Client: The target is a Bet v I/Major latex protein domain-containing protein from rosids, with this sequence: MAQSSLFGELEVEVEIKSSAAKFYHMYAGTPHHVANATPRNVQACDLHDGEWGEVGSIIFWNYVHDGQAKVAKERIEVVKPEKKLVKFRVLEGDLMEEFKSFLITIKVTPKQGGSGSIVKWHFEYEKIDENISHPETLLPFFADMIKEIDEHLLSEE

The starting design is a 64-residue minibinder: GLDPALITAWLRAIPARGSDRARLTVLDRELGYIVIVEDLDDPGHEPAVPWFPLTPEERARRRQ

This is the structural model for those sequences.
């Protein structure tokens, strides 16, 4: 019987028009600006420990998912600006009611042969028990958030 | 933006997947977006749904 079936991973991949550097900087370097870009999805990001954009810092999100206000406390575990990659580990919040572990990896790469970029939002997790559903509704949530951030960045150009 | 509620409704309408690994891809098109969901353990399996935020007609594009 499969204890290993508690693990899962999902990802969303979204074409955007903004450069990889702009998207990455907003989300990894100045995440407190995300609430300005997509206020219907994210109401705030606050710094709880450390410095913005630094490995080991702790940030706290207020967001809405599935029509419900939710929170997440995350630690930045990896920052690789040259690869436009950042990893966040969820420490506390609504996700931890269903998952023992939850790790988010964001990578942004330029599109081949044109302007714009591809944003990949990957999450891997371990469910608390087999009765917990895979978090598939996070896929459209993150996809919409990515598009709204892109639209915001384009409006500033 | 996208319509997460519409995408969620479509995800619920397609056959359930017990997959531990999946990808949702959003591609730009002239009149809107196309959304693709893949089972990473069975690549190349549809489905795709045209989604057009500038066009009022939405429909789950599906085959069996």
């Amino acid at each position: 019987m499969a204890q290993s079936s508690l693990f899962g991973e999902l990802e969303v991949e979204v074409e955007i028009k903004s450069s990889a550097a702009k998207f990455y900087h907003m989300y990894a370097g100045t995440p407190h600006h995300v609430a300005n870009a997509t206020p219907r999805n994210v109401q705030a990001c606050d710094l709880h420990d450390g410095e913005w954009g630094e490995v080991g810092s702790i940030i706290f999100w207020n967001y809405v998912h599935d029509g419900q206000a939710k929170v997440a406390k995350e630690r930045i575990e990896v920052v690789k600006p040259e690869k436009k990659l950042v990893k966040f580990r969820v420490l506390e919040g609504d996700l931890m009611e269903e998952f023992k572990s939850f790790l988010i990896t964001i990578k942004v790469t330029p599109k081949q042969g044109g302007s714009g970029s591809i944003v990949k939002w990957h999450f891997e997790y371990e469910k608390i028990d087999e009765n917990i559903s895979h978090p598939e509704t996070l896929l459209p949530f993150f996809a919409d958030m990515i598009k709204e951030i892109d639209e915001h960045l384009l409006s500033e150009e | 933006g996208l319509d997460p509620a519409l995408i969620t409704a479509w995800l619920r309408a397609i056959p359930a997947r017990g997959s531990d690994r999946a990808r949702l891809t959003v591609l730009d098109r002239e009149l809107g977006y196309i959304v693709i969901v893949e089972d990473l353990d069975d690549p190349g399996h549809e489905p795709a749904v045209p989604w057009f935020p500038l066009t009022p007609e939405e429909r789950a594009r599906r085959r069996q």

How does it sit on the target?

Consultant: Every structure and effect on binding here comes from computation, not experiment. The binder's first strand pairs with a target strand, forming backbone hydrogen bonds from Asp20, Ala22, Leu24, Val26 and Asp28 to the target's Glu9, Glu11, Glu13 and Glu15. Binder Leu24 rests against target Val12 and Leu139, and Val26 against target Val14. Salt bridges join binder Arg21 to target Glu9, Arg23 to target Glu11, and Asp28 to target Lys17 and Lys147. The binder's first helix lies over target Pro140.

Client: What does Ile7→Leu/Thr8→Met/Leu24→Glu do to the binder?

Consultant: It is predicted to bind more weakly, with no reliable placement on the target. Originally, Ile7 touches target Pro140, Thr8 only grazes the surface, and Leu24 covers target Val12 and Leu139. A carboxylate on that hydrophobic patch is a likely cost, though the helix mutations may contribute.

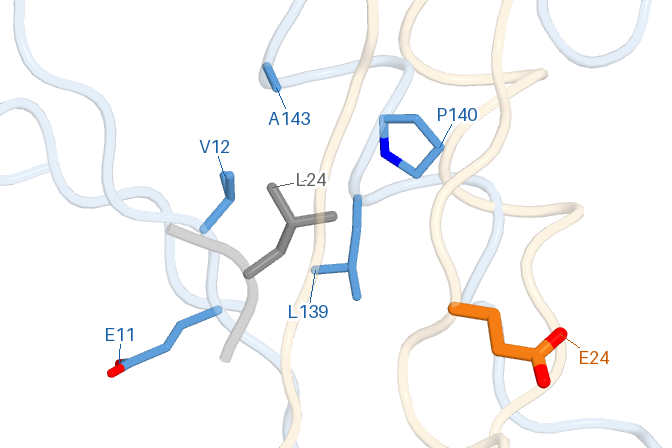
Leu24→Glu is overlaid on the earlier pose, with the old side chain gray, the new one orange, and target residues including Val12 and Leu139 blue. Throughout, dashed lines are the polar contacts of just the one model drawn; only those that persist from model to model count as bonds in the text.

Client: And Val26→Lys?

Consultant: That underperforms the starting design in silico. Valine favors strands and gives target Val14 a compact nonpolar partner. Long, charged lysine probably suits that spot poorly, especially near target Lys147, but the complex is too uncertain to assign new contacts.

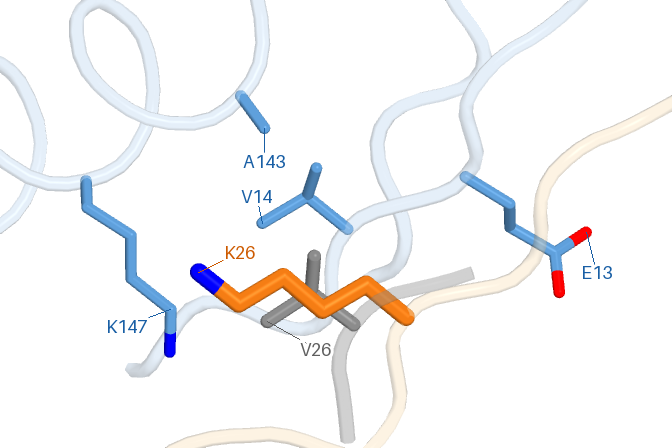
Val26→Lys appears with target Glu13, Val14, Ala143 and Lys147.

Client: How about Arg21→Lys/Ala22→Lys/Asp28→His?

Consultant: Predicted binding is weaker, and no dependable pose emerges. Histidine lacks the negative charge with which Asp28 pairs with target Lys17 and Lys147. Lys21 keeps the charge facing target Glu9, while Lys22 adds bulk within the paired strand. Any of these could matter.

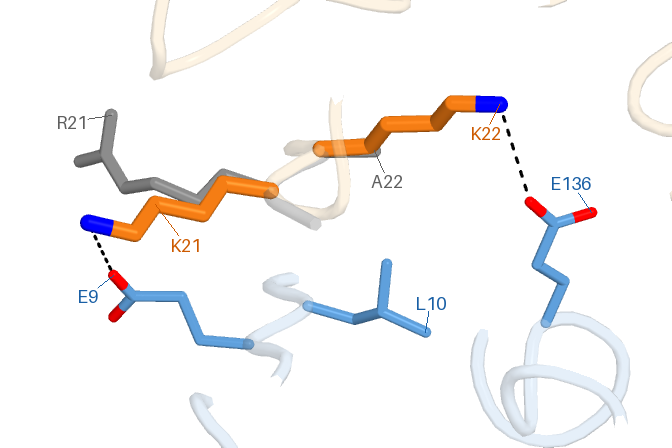
Arg21→Lys and Ala22→Lys are shown with target Glu9, Leu10 and Glu136.

Client: What happens with Pro4→Tyr/Arg21→Leu/Val26→Arg?

Consultant: This design underperforms in silico, and its position is unresolved. It replaces the proline lying against target Pro140 and Asp144 and removes the charge that pairs with target Glu9. It also puts a positive side chain at binder position 26 again, plausibly repeating lysine's problem.

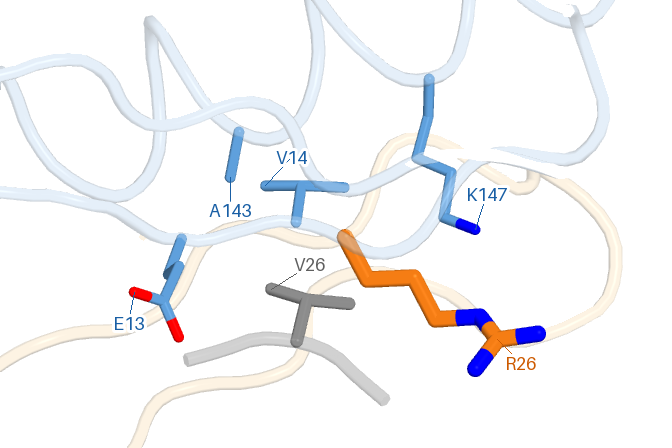
Val26→Arg is laid onto the earlier pose beside target Val14, Ala143 and Lys147.

Client: And Arg17→Lys/Ser19→Lys/Leu24→Pro?

Consultant: It is expected to bind more weakly, so the start remains the working design. Binder Arg17 and Ser19 hardly reach the target, whereas Leu24 hydrogen-bonds to the backbone of target Glu11 and Glu13. Proline has no amide hydrogen and tends to break strands, making it the main suspect, although there is no trustworthy pose to check.

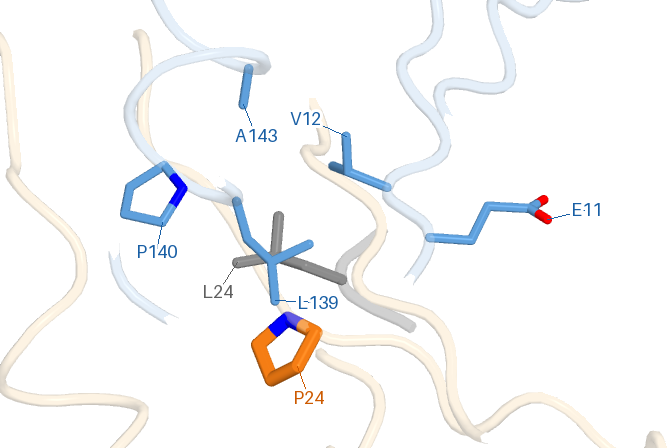
Leu24→Pro is drawn with target Glu11, Val12 and Leu139.

Client: What about Asp20→Asn?

Consultant: It is predicted to bind much more tightly and becomes the working design. Asn20 keeps the backbone pairing with target Glu9, adds hydrogen bonds to the backbone of target Ser4 and Phe7, and both touches and hydrogen-bonds to target His134. An amide can donate hydrogen bonds where a carboxylate cannot, which probably explains the gain. It comes even though binder Gly1 and Leu2 lose their hydrogen bonds to the target.

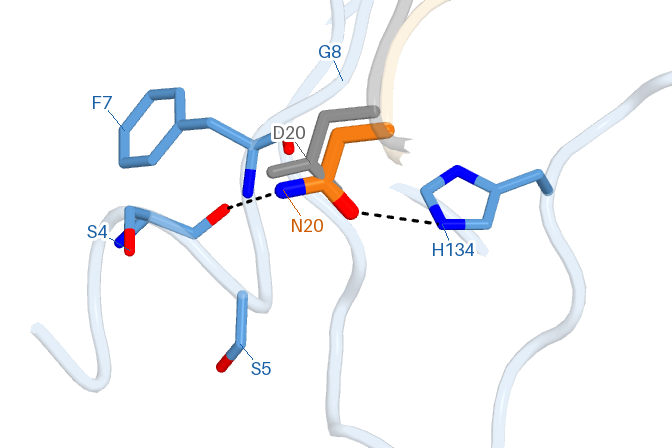
Asp20→Asn is shown among target Ser4, Ser5, Phe7, Gly8 and His134.

Client: From there, what does Leu11→Lys/Arg61→Asn/Arg62→Tyr do?

Consultant: It underperforms by a wide margin in silico. In the working design, Leu11 lies against target Glu136 and Leu139; Lys11 instead touches target Pro140 and forms a salt bridge with target Asp66. Binder Arg61's bridge to target Glu151 disappears, as does Arg29's to target Glu15. These losses apparently outweigh both the new bridge and the removal of Arg62's positive charge near target Lys17 and Lys147.

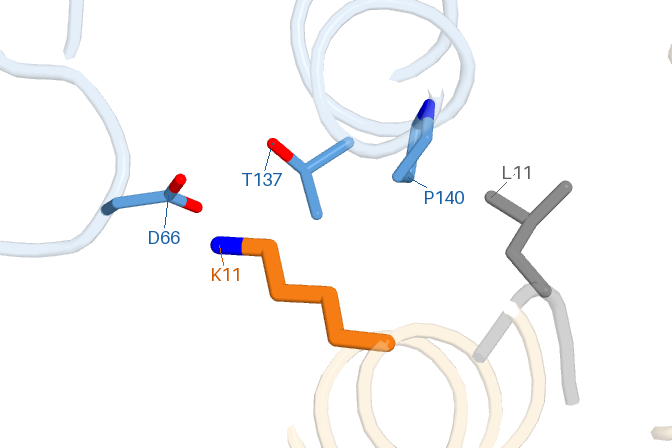
Leu11→Lys appears with target Asp66, Thr137 and Pro140, with the old binder laid onto the new pose.

Client: How does Ile7→Trp/Thr8→Ser/Tyr33→His fare?

Consultant: Much weaker binding is predicted, without a credible docked arrangement. Binder Ile7, Thr8 and Tyr33 rest on target Pro140, Thr137 and Lys147, respectively. Tryptophan may crowd the helix contact, while serine and histidine offer less packing surface, but their effects cannot be separated.

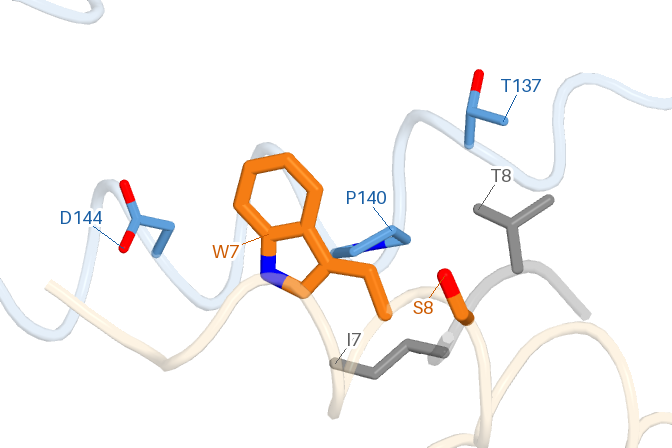
Ile7→Trp and Thr8→Ser are drawn with target Thr137, Pro140 and Asp144.

Client: And Ser19→Ala?

Consultant: It is predicted to bind more weakly. Serine only brushes target His134, and alanine stays similarly marginal near target Leu10, His134 and Glu136. Binder Gly1 and Leu2 even regain some interactions, so the contacts do not explain the decline.

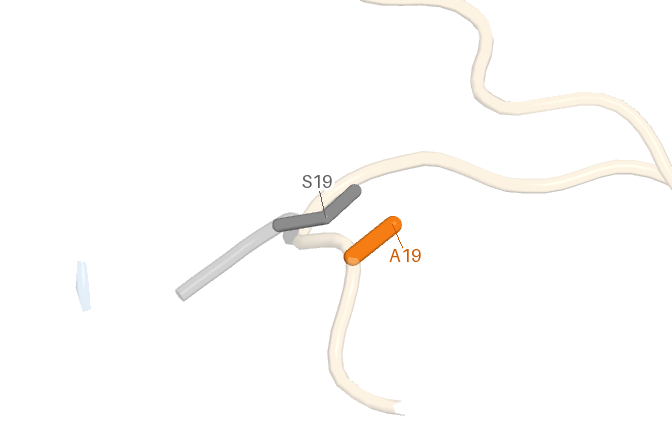
Ser19→Ala is shown with no target residue close enough to draw.

Client: What comes of Asn20→Gln/Arg21→Asn/Val26→Thr?

Consultant: The design underperforms heavily in silico and cannot be placed with confidence. Longer glutamine may misalign the amide that Asn20 presents to the target. Asn21 cannot form a salt bridge with target Glu9, and Thr26 brings a hydroxyl to the nonpolar contact with target Val14. All three are plausible contributors.

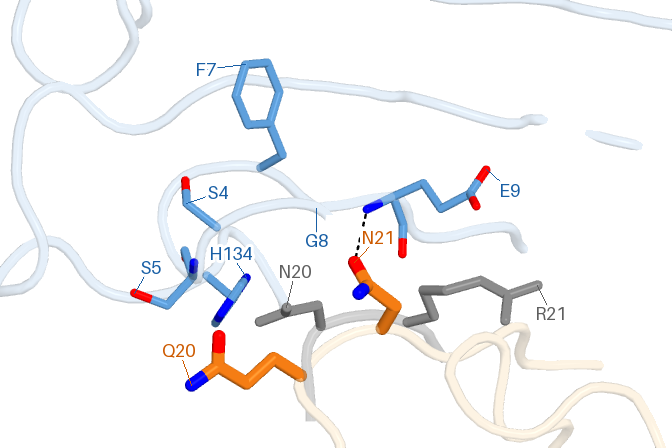
Asn20→Gln and Arg21→Asn appear with target Ser4, Phe7, Glu9 and His134.

Client: How about Pro15→Phe/Arg29→Glu/His45→Arg?

Consultant: It far outperforms the working design in silico, and all three mutations are carried forward alongside Asn20. Pro15 has no lasting target contact, but Phe15 nestles against target Leu10, His134 and Glu136. Glu29 gives up arginine's bridge to target Glu15, position 45 stays unengaged, and binder Arg61 gains packing against target Glu151. The aromatic ring is the likeliest source of the gain, perhaps helped by removing proline from a helix, but no design isolates it.

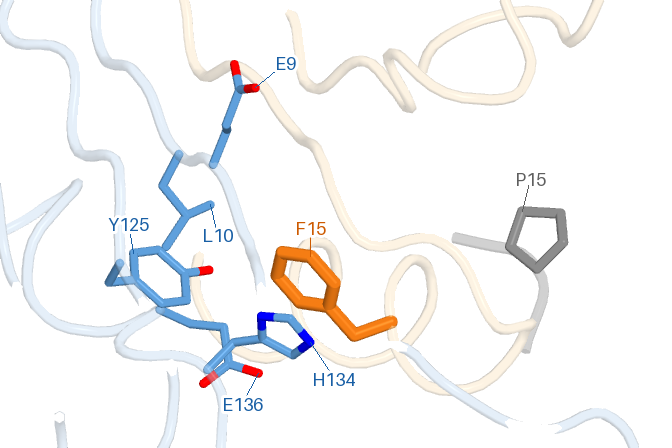
Pro15→Phe is shown with target Leu10, Tyr125, His134 and Glu136, with the old binder laid onto the new pose.

Client: What does Val49→Arg do on that background?

Consultant: Predicted binding is essentially unchanged, so the working design keeps valine. Neither side chain at this loop position holds a contact with the target.

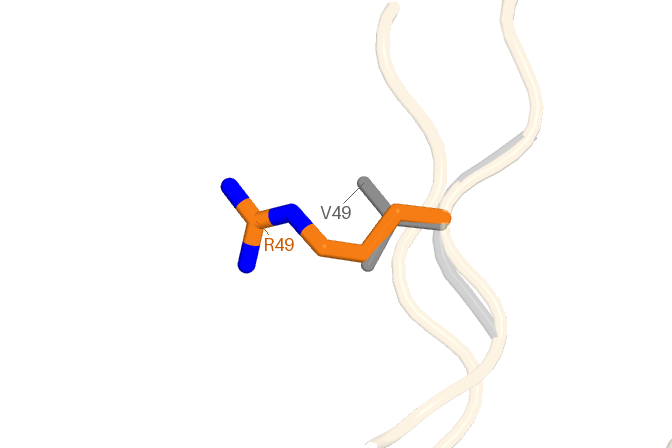
Val49→Arg appears without any target residue near enough to draw.

Client: And Leu11→Lys/Ala22→Leu/Asp28→Ala?

Consultant: That is predicted to bind far more weakly, and its pose is uncertain. It removes the leucine lying against target Glu136 and Leu139, along with the acid that pairs with target Lys17 and Lys147. Leu22 may also be too bulky where the binder's backbone meets target Glu9 and Glu11.

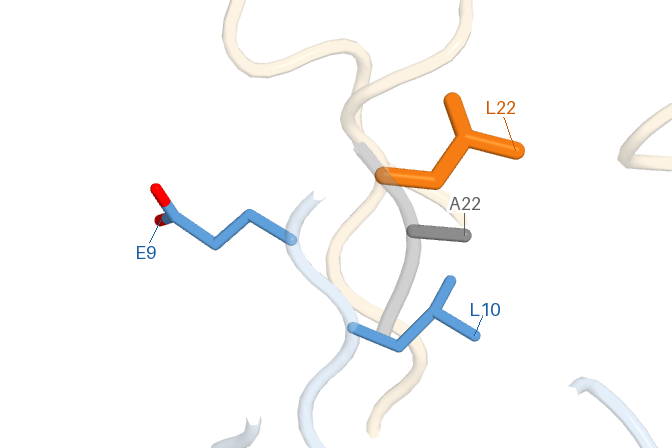
Ala22→Leu is drawn beside target Glu9 and Leu10.

Client: What about Leu31→Glu?

Consultant: It performs about the same in silico and is not kept. Neither leucine nor glutamate engages the target steadily from this loop, which probably explains why the charge is tolerated.

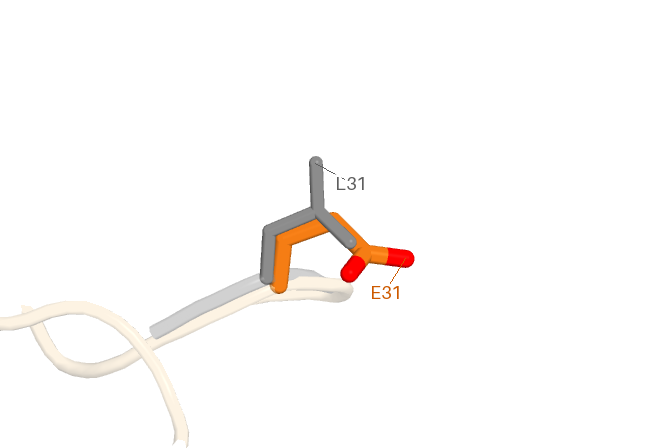
Leu31→Glu is shown with no target residue within drawing range.

Client: How does Glu38→Arg compare?

Consultant: Computed binding stays roughly level, and the working design stands. This second-strand position has no persistent target contact with either charge. Elsewhere, binder Arg23 and Thr25 gain contacts with target Glu13, while Arg61 loses its packing against target Glu151, with no evident net effect.

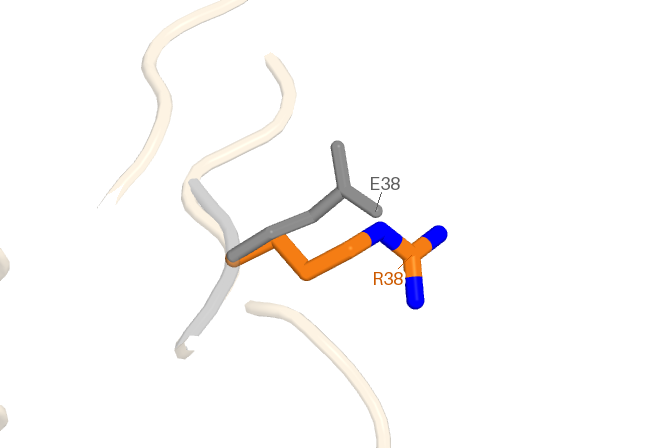
Glu38→Arg appears with no target residue close enough to include.

Client: And Leu11→Lys/Phe15→Tyr/Ala22→Asn?

Consultant: It is expected to bind much more weakly, with no reliable bound arrangement. Charge replaces the leucine against target Glu136 and Leu139, a hydroxyl joins the ring beside target Leu10, and a larger polar residue enters the paired strand. Every design containing Lys11 falls far behind, suggesting a need for hydrophobic packing there, though each carries other mutations.

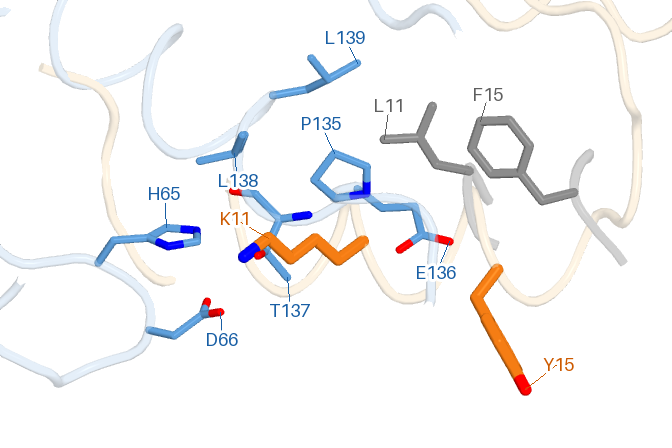
Leu11→Lys and Phe15→Tyr are overlaid on the earlier pose, with target residues including Asp66, Glu136 and Leu139.

Client: Which design comes out best overall?

Consultant: The one carrying Pro15→Phe/Asp20→Asn/Arg29→Glu/His45→Arg, predicted to bind much more tightly than the start through a confidently modelled interface. Its sequence is: GLDPALITAWLRAIFARGSNRARLTVLDEELGYIVIVEDLDDPGREPAVPWFPLTPEERARRRQ

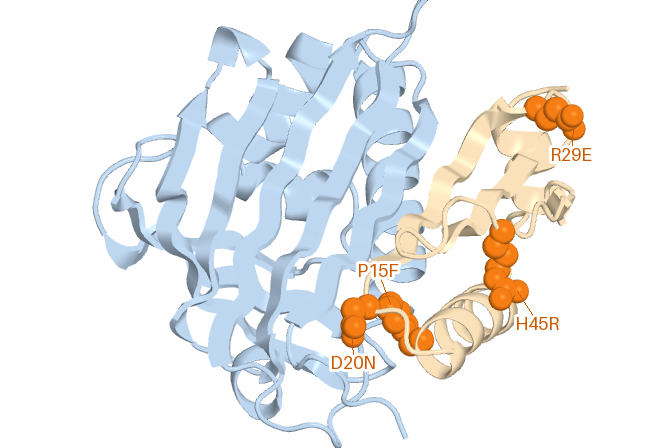
The whole final complex shows the target in pale blue and the binder in pale orange, with side chains that differ from the start as orange spheres.

Client: So what does this target want from a binder?

Consultant: The predictions favor a strand that pairs with the target's backbone from Glu9 to Glu15. On the binder, that means a small residue at 22 and nonpolar ones at 24 and 26, covering target Val12, Leu139 and Val14. Arginines at 21 and 23 complement the target's glutamates, and an acid at 28 meets target Lys17 and Lys147. Asparagine at binder position 20, against target His134, has the clearest support from a single mutation, and serine is preferred to alanine beside it.

On the binder's first helix, the favored pattern is Pro4 and Ile7 over target Pro140, leucine at 11 against target Leu139, and phenylalanine at 15 against target Leu10, His134 and Glu136. Binder Arg12 and Arg61 add salt bridges to target Glu136 and Glu151, respectively.

The predictions argue against charge at binder positions 11, 24 and 26, proline in the pairing strand, bulk at 22 and loss of the acid at 28, although most of that is inferred from combined mutations. Positions 31, 38 and 49 lie outside the interface and accept the charge changes tried, without predicted benefit.